# Mutations in a helical minibinder against CobZ

Target, alpha-ribazole phosphatase CobZ: MVQRLAERGISLEEMVSTALSMYVPDPSMGTEEEVSERVRQELLRALEDPNVAALLLAALKLEEAGGRGAIPRVPADRYRSDPVELVADELLGLQIAQYIGGSRALFEFYRWDREKPGLIASLPPFLDDALGGLLAGVMVKVCS

Starting binder, 63 residues: SPEKLFFARILYNLMKAQLEKEVREAEEYGSTPKSAAYREEMRASLAHLKKDVEREERKEAAQ

Modelled complex:
Amino acid sequence: MVQRLAERGISLEEMVSTALSMYVPDPSMGTEEEVSERVRQELLRALEDPNVAALLLAALKLEEAGGRGAIPRVPADRYRSDPVELVADELLGLQIAQYIGGSRALFEFYRWDREKPGLIASLPPFLDDALGGLLAGVMVKVCS
Amino acid sequence: SPEKLFFARILYNLMKAQLEKEVREAEEYGSTPKSAAYREEMRASLAHLKKDVEREERKEAAQ
Repeated sequence: MVQRLAERGISLEEMVSTALSMYVPDPSMGTEEEVSERVRQELLRALEDPNVAALLLAALKLEEAGGRGAIPRVPADRYRSDPVELVADELLGLQIAQYIGGSRALFEFYRWDREKPGLIASLPPFLDDALGGLLAGVMVKVCS
Repeated sequence: SPEKLFFARILYNLMKAQLEKEVREAEEYGSTPKSAAYREEMRASLAHLKKDVEREERKEAAQ
């Protein structure tokens, strides 16, 4: 999964950097460098989980389909321009977050969806929510 | 859109249930300054989301 995301221009380091922009400093967690290393390791563990990998693969495939107008009743130009009737991306991202970080990840996912930090701001709909869900879930797990 | 309202309501209900669970656990097992601060952040997030739900409801009522 790391390689598939890297092929899309989404590096592990960029994901870690983006996650740290949402980190609320807590002295009991150690230095920011120690937190960064825990984020990296938890992210790698999450990406090795076959359920996380499968949900991310689904997001990658749905992103491709959306871009070519293959989602029924969502033409490619509508997909690119804010399809208000499409919430499948949010549902997918929410489930990724909750699978990784439990029910507390719902609050973090909402915060990520509202803020759209770092790399998230430049992603198309399915990747935006899927990566937001992944990183929100990882951060909840690291800070728990 | 009806779909955006549906999602906002689902998310609100799930987050509210989680906060209520955490409040009950704090009453039963105790609270720390850190856990209390986290619940305050949860309350703030719920308040923002409730405004989002109300906004989507007004959009739907206007159609």

The site on CobZ combined a hydrophobic surface (Val87, Leu91, Leu94, Leu106, Phe107 and Tyr110) with a loop running from Asp82 to Leu86 and charged residues including Asp26, Glu90 and Arg104. The binder laid two helices against it. All structures and binding effects described here were predicted by computation, and none was measured experimentally.

Each design was made from, and compared with, the best design so far, called the incumbent. The starting binder was the first incumbent.

## 1. Phe7 to Tyr and Lys34 to Arg

Mutating Phe7 to Tyr and Lys34 to Arg left the modelled interaction about the same, and the incumbent stayed. In the binder's first helix, Phe7 had rested against target Val87, Glu90, Leu91 and Leu94; the similar ring of tyrosine kept all but Leu94. In the second helix, Arg34 preserved the salt bridge to target Asp26 and added a hydrogen bond to the backbone of Cys143.

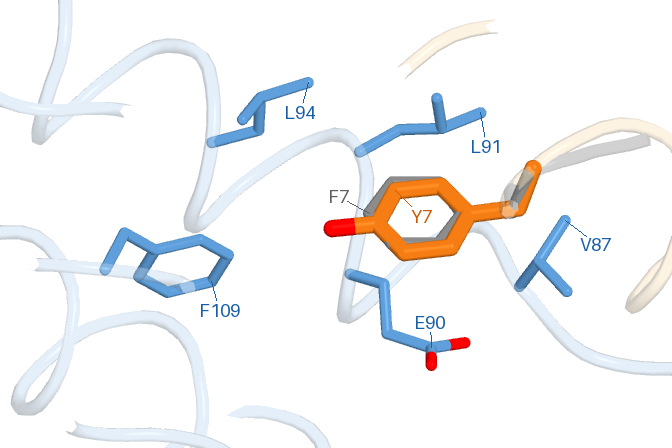
Phe7 to Tyr beside target Val87, Glu90, Leu91 and Leu94, with the old side chain gray, the new one orange and target residues blue. Throughout, dashed lines are the polar contacts of just the one model drawn; the text counts only contacts that most of the models share.

## 2. Ser45 to Ile

Ser45 to Ile weakened the modelled interaction. The small serine in the second helix had only grazed target Phe107 and Tyr110. Although isoleucine is chemically suited to aromatic neighbours, this variant could not be placed reliably, so its contacts offered no explanation.

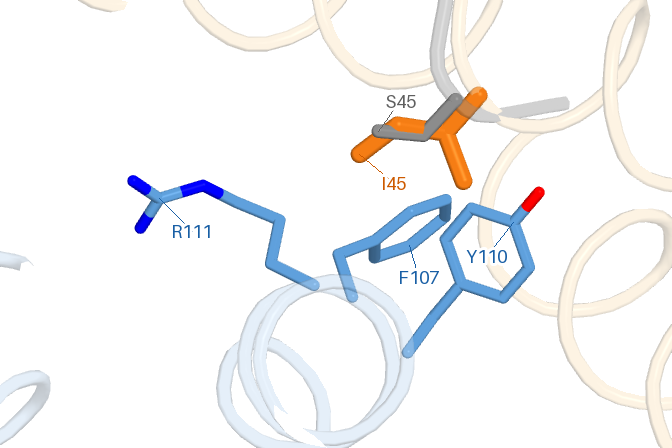
Ser45 to Ile near target Phe107, Tyr110 and Arg111.

## 3. Tyr38 to Trp and Ser45 to Arg

With Tyr38 to Trp and Ser45 to Arg, the modelled interaction was essentially unchanged, and neither was kept. The larger ring at position 38, in the second helix, retained target Arg104 and reached Phe107. Arg45 lay against target Phe107, hydrogen-bonded to its backbone and formed a salt bridge with Glu108. It also approached target Arg111, whose like charge may have offset these gains.

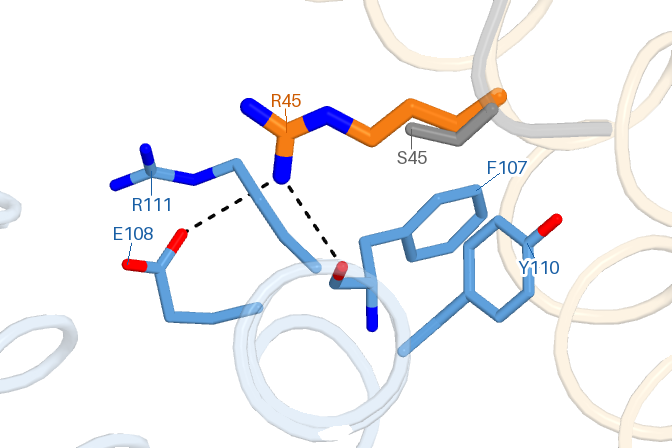
Ser45 to Arg among target Phe107, Glu108, Tyr110 and Arg111.

## 4. Phe7 to Ile and Leu14 to Ile

Combining Phe7 to Ile with Leu14 to Ile gave a weaker modelled interaction. In the first helix, Leu14 had only brushed target Leu94 and Leu106, whereas Phe7 had packed broadly. Losing the ring was the likelier cause, but the mutations were not separated and the new geometry was uncertain.

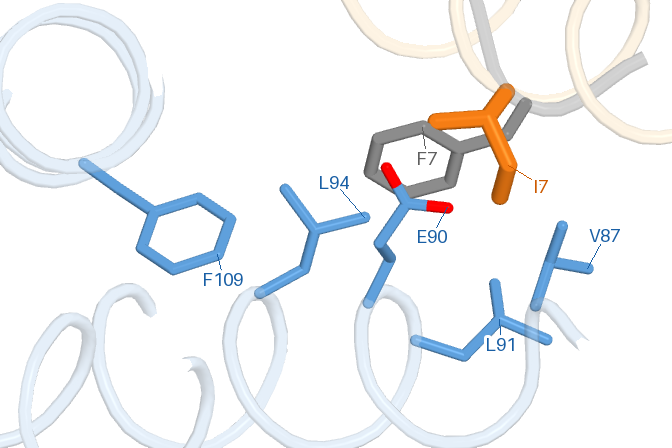
Phe7 to Ile with target Val87, Glu90, Leu91 and Leu94.

## 5. Glu22 to Lys and Leu49 to Arg

Glu22 to Lys, together with Leu49 to Arg, made the modelled interaction weaker. Glu22 in the first helix had formed a salt bridge with target Arg104. Leu49 in the second had met target Tyr110 through packing and a backbone hydrogen bond. No dependable arrangement emerged; either reversing the charge at 22 or adding one at 49 could have been responsible.

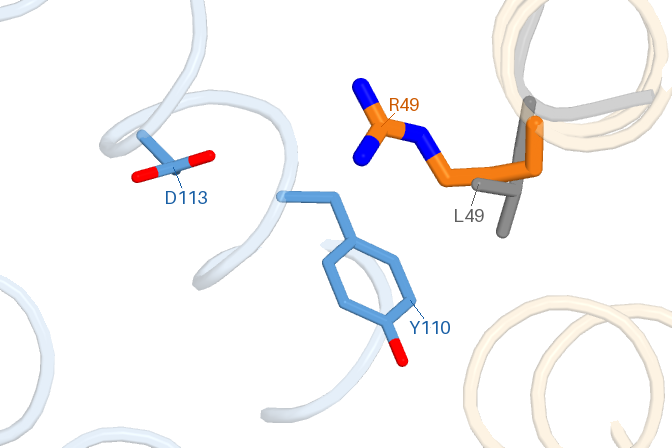
Leu49 to Arg beside target Tyr110 and Asp113.

## 6. Ser1 to Glu and Leu11 to Tyr

After the mutations Ser1 to Glu and Leu11 to Tyr, the modelled interaction weakened. The terminal Ser1 had touched target Val84 and hydrogen-bonded to its backbone, while Leu11 in the first helix had contacted target Leu94 and Tyr110. The new contacts were unresolved. Glutamate may have been unwelcome near the acidic target loop, or tyrosine too bulky at position 11.

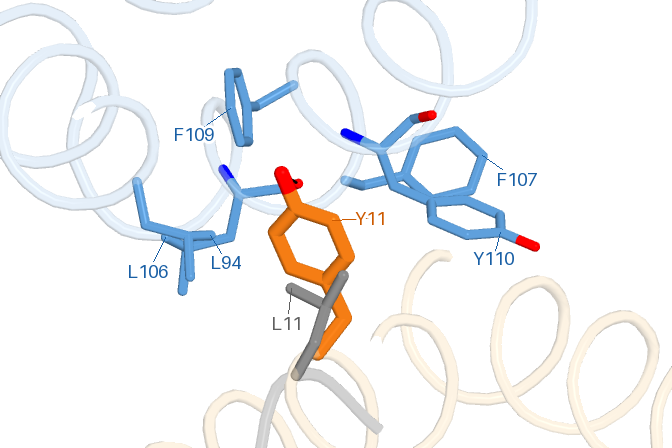
Leu11 to Tyr among target Leu94, Leu106, Phe107 and Tyr110.

## 7. Leu49 to Lys

On its own, Leu49 to Lys produced a weaker modelled interaction. The position of the lysine was uncertain, but the result suggested that the ring of target Tyr110 was better served here by a compact hydrophobic side chain than by a long, charged one.

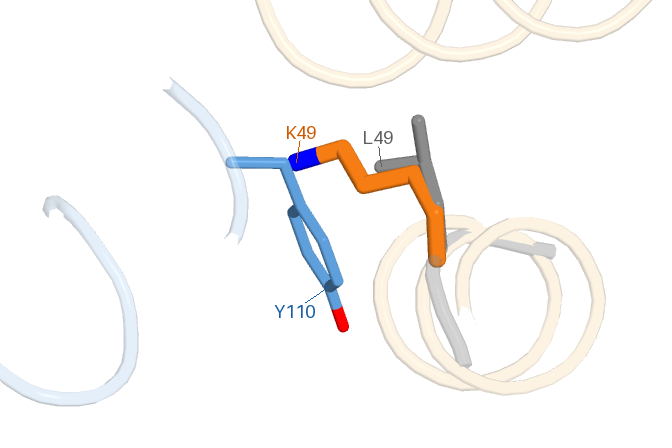
Leu49 to Lys next to target Tyr110.

## 8. Phe7 to Lys

Changing Phe7 to Lys weakened the modelled interaction. Lysine could in principle pair with target Glu90, but no reliable structure supported this. A flexible, charged chain probably substituted poorly for a ring covering target Val87, Leu91 and Leu94.

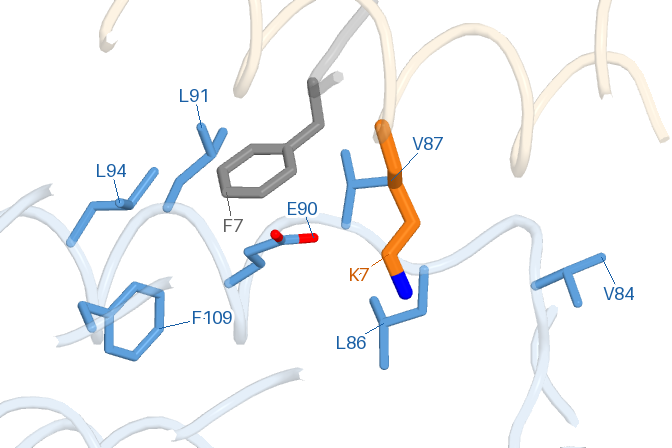
Phe7 to Lys with target Val87, Glu90, Leu91, Leu94 and nearby residues.

## 9. Phe7 to Leu

With Phe7 to Leu, the modelled interaction again became weaker. Leucine preserved hydrophobic character, so that property alone appeared insufficient against target Val87, Leu91 and Leu94. The size and flat face of the ring probably mattered, although the leucine's own contacts could not be established.

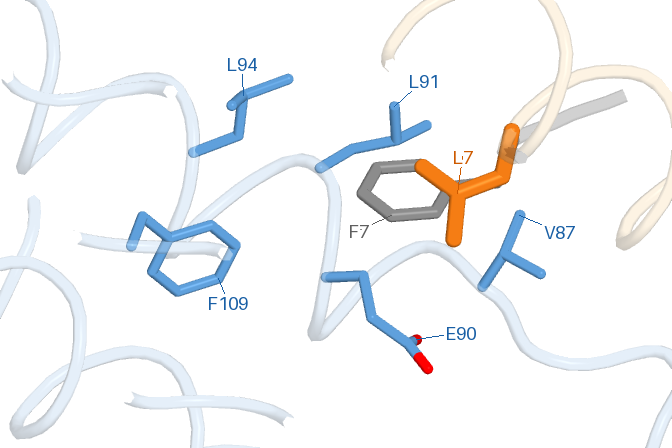
Phe7 to Leu near target Val87, Leu91, Leu94 and Phe109.

## 10. Glu3 to Asp and Leu46 to Ile

The design carrying Glu3 to Asp and Leu46 to Ile had a weaker modelled interaction. Glu3, at the start of the first helix, had leaned on target Glu85 and Val87; Leu46 in the second had scarcely reached target Phe107. Both replacements generally favor helices less, a possible explanation that the poorly defined complex could not confirm.

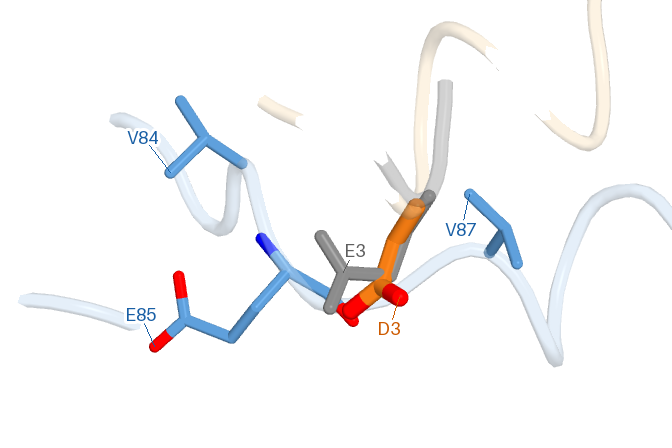
Glu3 to Asp beside target Val84, Glu85 and Val87.

## 11. Phe7 to Asp and Met42 to Arg

Phe7 to Asp and Met42 to Arg together weakened the modelled interaction. Both put charges where hydrophobic side chains had packed, in the case of second-helix Met42 against target Phe107. Aspartate may also have been repelled by target Glu90. The variant had no trustworthy placement, and neither mutation could be singled out.

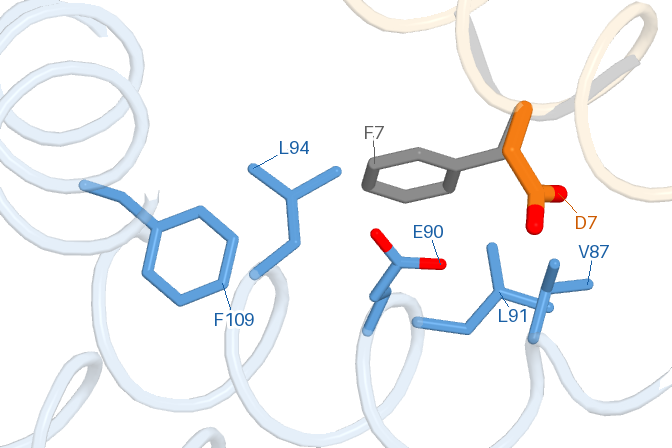
Phe7 to Asp, with the variant laid onto the earlier design's pose, near target Val87, Glu90, Leu91 and Leu94.

## 12. Glu3 to Pro

Glu3 to Pro made the modelled interaction much stronger, and this design became the incumbent. Whereas glutamate had contacted target Glu85 and Val87, proline lay against Tyr110. Binder Ser1 left target Val84 for a backbone-to-backbone hydrogen bond with Arg114, and binder Lys4 gained packing and a salt bridge with target Asp82.

Proline fits well in the first turn of a helix and may have steadied this end of the binder. It also removed a negative charge near the acidic target loop, a charge that aspartate had retained in design 10.

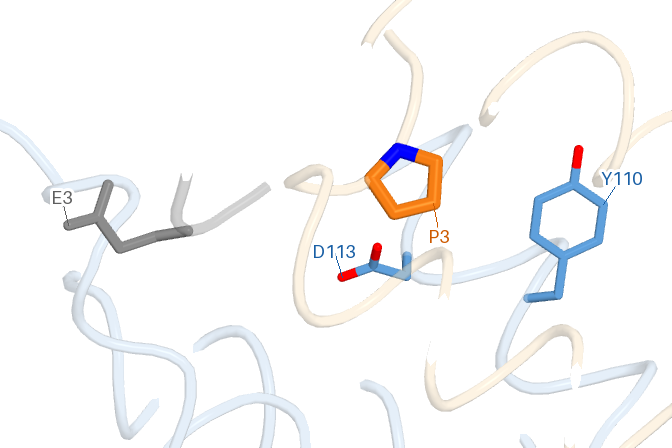
Glu3 to Pro, with the old binder laid onto the new pose, near target Tyr110 and Asp113.

## 13. Ser1 to Lys and Phe7 to Asn

Pairing Ser1 to Lys with Phe7 to Asn left the modelled interaction much weaker. In the incumbent, Ser1 had bonded to target Arg114, and the contacts of Phe7 had extended to target Phe109. The new arrangement was unclear. Since lysine could still offer a backbone bond, exchanging the ring for a small polar amide seemed the more probable cause.

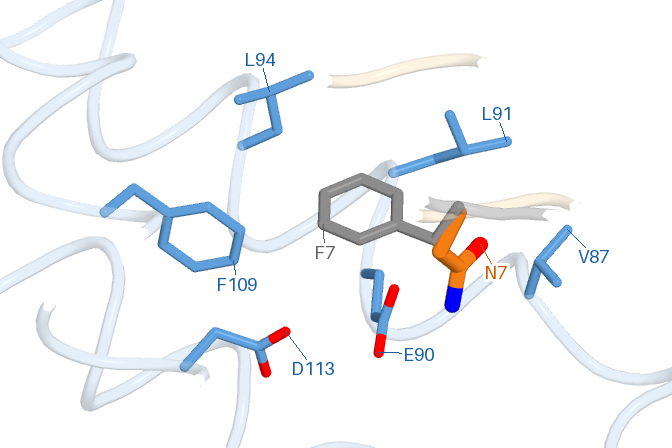
Phe7 to Asn among target Val87, Glu90, Leu91, Leu94 and Phe109.

## 14. Ile10 to Leu and Ser45 to Ile

Ile10 to Leu and Ser45 to Ile strengthened the modelled interaction, and both were carried forward. Ser45 had rested on target Phe107, whereas isoleucine spanned Phe107, Tyr110 and Arg111. Position 10 in the first helix remained marginal, skimming target Leu94 as well as Leu91. Binder Ser1 returned from target Arg114 to Val84, Pro3 moved from target Tyr110 to Glu85, and Lys4 lost its packing on target Asp82.

Broader hydrophobic coverage by Ile45 plausibly helped. However, the same mutation had been unfavorable in design 2, so any benefit apparently depended on Pro3, Leu10 or both.

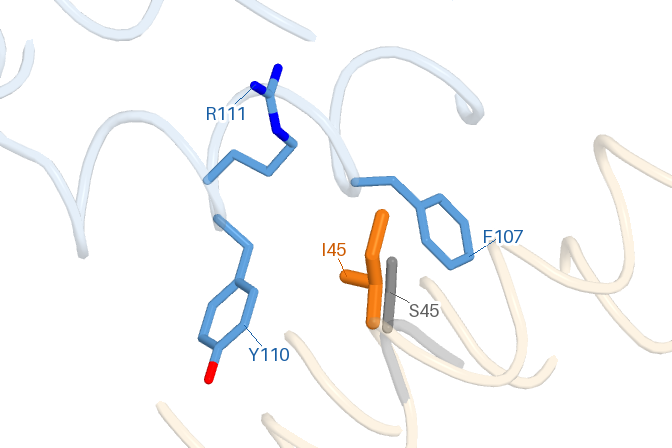
Ser45 to Ile beside target Phe107, Tyr110 and Arg111.

## 15. Tyr38 to Arg and Leu49 to Val

With Tyr38 to Arg and Leu49 to Val, the modelled interaction grew stronger, giving a new incumbent. Arg38 lay against target Arg104, as tyrosine had, despite their like charges. Val49 kept hydrophobic contact with target Tyr110 but lost the backbone hydrogen bond. Binder Leu14 settled onto target Leu94, while Leu11 and Met15 ceased packing against target Tyr110. These contacts did not readily explain the gain or show which mutation produced it.

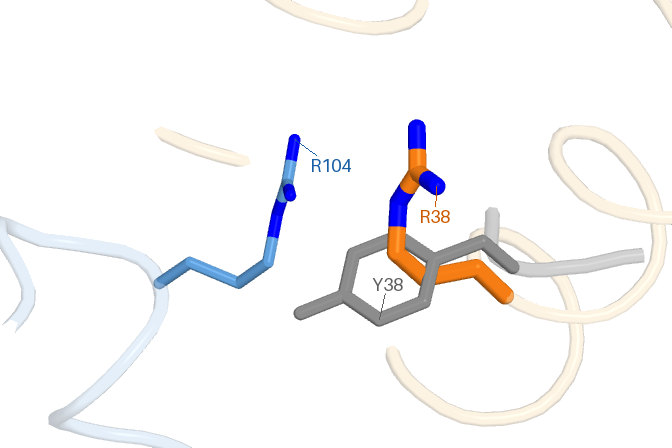
Tyr38 to Arg next to target Arg104.

## 16. Lys4 to Tyr

Mutating Lys4 to Tyr yielded a weaker modelled interaction. This first-helix lysine had lain along target Val84 and Val87 and formed a salt bridge with Glu90. Tyrosine retained only Val87, suggesting that the position benefited from a long aliphatic chain with a positive tip.

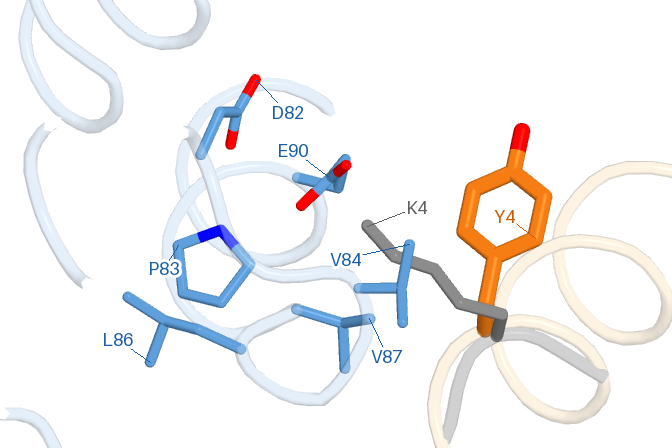
Lys4 to Tyr near target Val84, Val87 and Glu90.

## 17. Lys4 to Arg and Glu41 to Arg

Lys4 to Arg and Glu41 to Arg made no appreciable difference to the modelled interaction and were not retained. Arg4 kept the lysine's contacts, adding a salt bridge to target Asp82 and hydrogen bonds to the backbones of Pro83, Val84 and Leu86. Position 41 in the second helix made no persistent target contact in either form, and binder Leu14 lost target Leu94. The added polar bonds may merely have repaid the cost of displacing water.

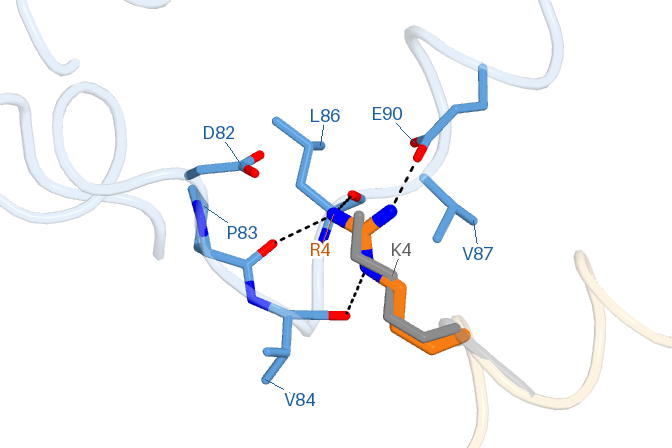
Lys4 to Arg with target Asp82, Pro83, Val84, Leu86 and Glu90.

## 18. Leu11 to Lys

After Leu11 to Lys, the modelled interaction held about level, and the incumbent remained. Leu11 had made only glancing contact with target Leu94, Leu106 and Tyr110. Lysine packed against Leu94, presumably through its aliphatic stem. Binder Leu14 lost that same partner and Asp52 lost its hydrogen bond to target Tyr110, possibly cancelling any benefit.

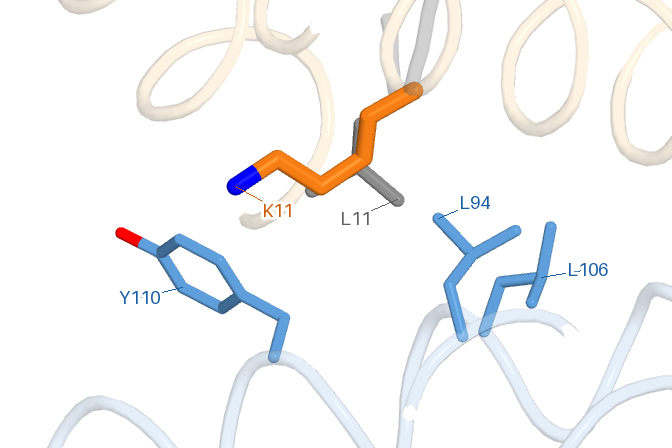
Leu11 to Lys among target Leu94, Leu106 and Tyr110.

## Final design and target preferences

Design 15 was the best overall, with a much stronger modelled interaction than the starting binder and a confidently predicted interface. It carried Glu3 to Pro, Ile10 to Leu, Tyr38 to Arg, Ser45 to Ile and Leu49 to Val.

Final sequence: SPPKLFFARLLYNLMKAQLEKEVREAEEYGSTPKSAARREEMRAILAHVKKDVEREERKEAAQ

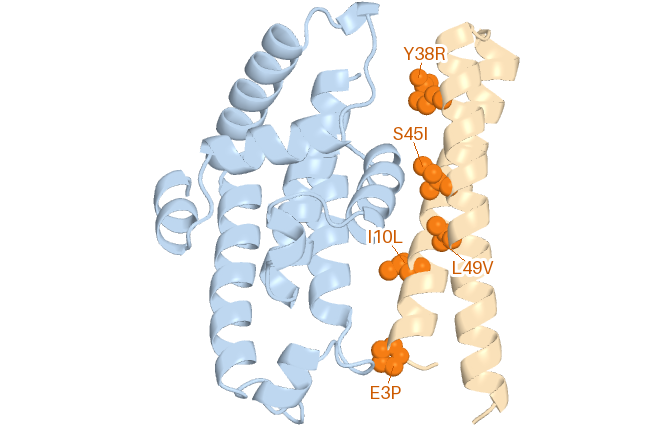
The whole final complex, with the target pale blue, the binder pale orange and side chains that differ from the start as orange spheres.

In the binder's first helix, the predictions favored proline at position 3, a long positive side chain at 4 facing target Glu90, and an aromatic ring at 7 over target Val87, Leu91 and Leu94. In the second, they favored a compact hydrophobic residue at 49 against target Tyr110. Leu10, Arg38, Ile45 and Val49 were each favored only in combination.

The rest of the predicted interface came from binder Leu14, Met15, Gln18 and Met42 around target Leu106 and Phe107, and from binder His48 and Asp52 at target Tyr110. Salt bridges joined binder Glu22 to target Arg104 and binder Lys34 to target Asp26. None of these positions was varied alone.

The predictions disfavored nonaromatic residues at 7, tyrosine at 4 and a long, positively charged chain at 49. Designs that added salt bridges and hydrogen bonds through arginine at 4, 34 or 45 showed no clear gain in predicted binding.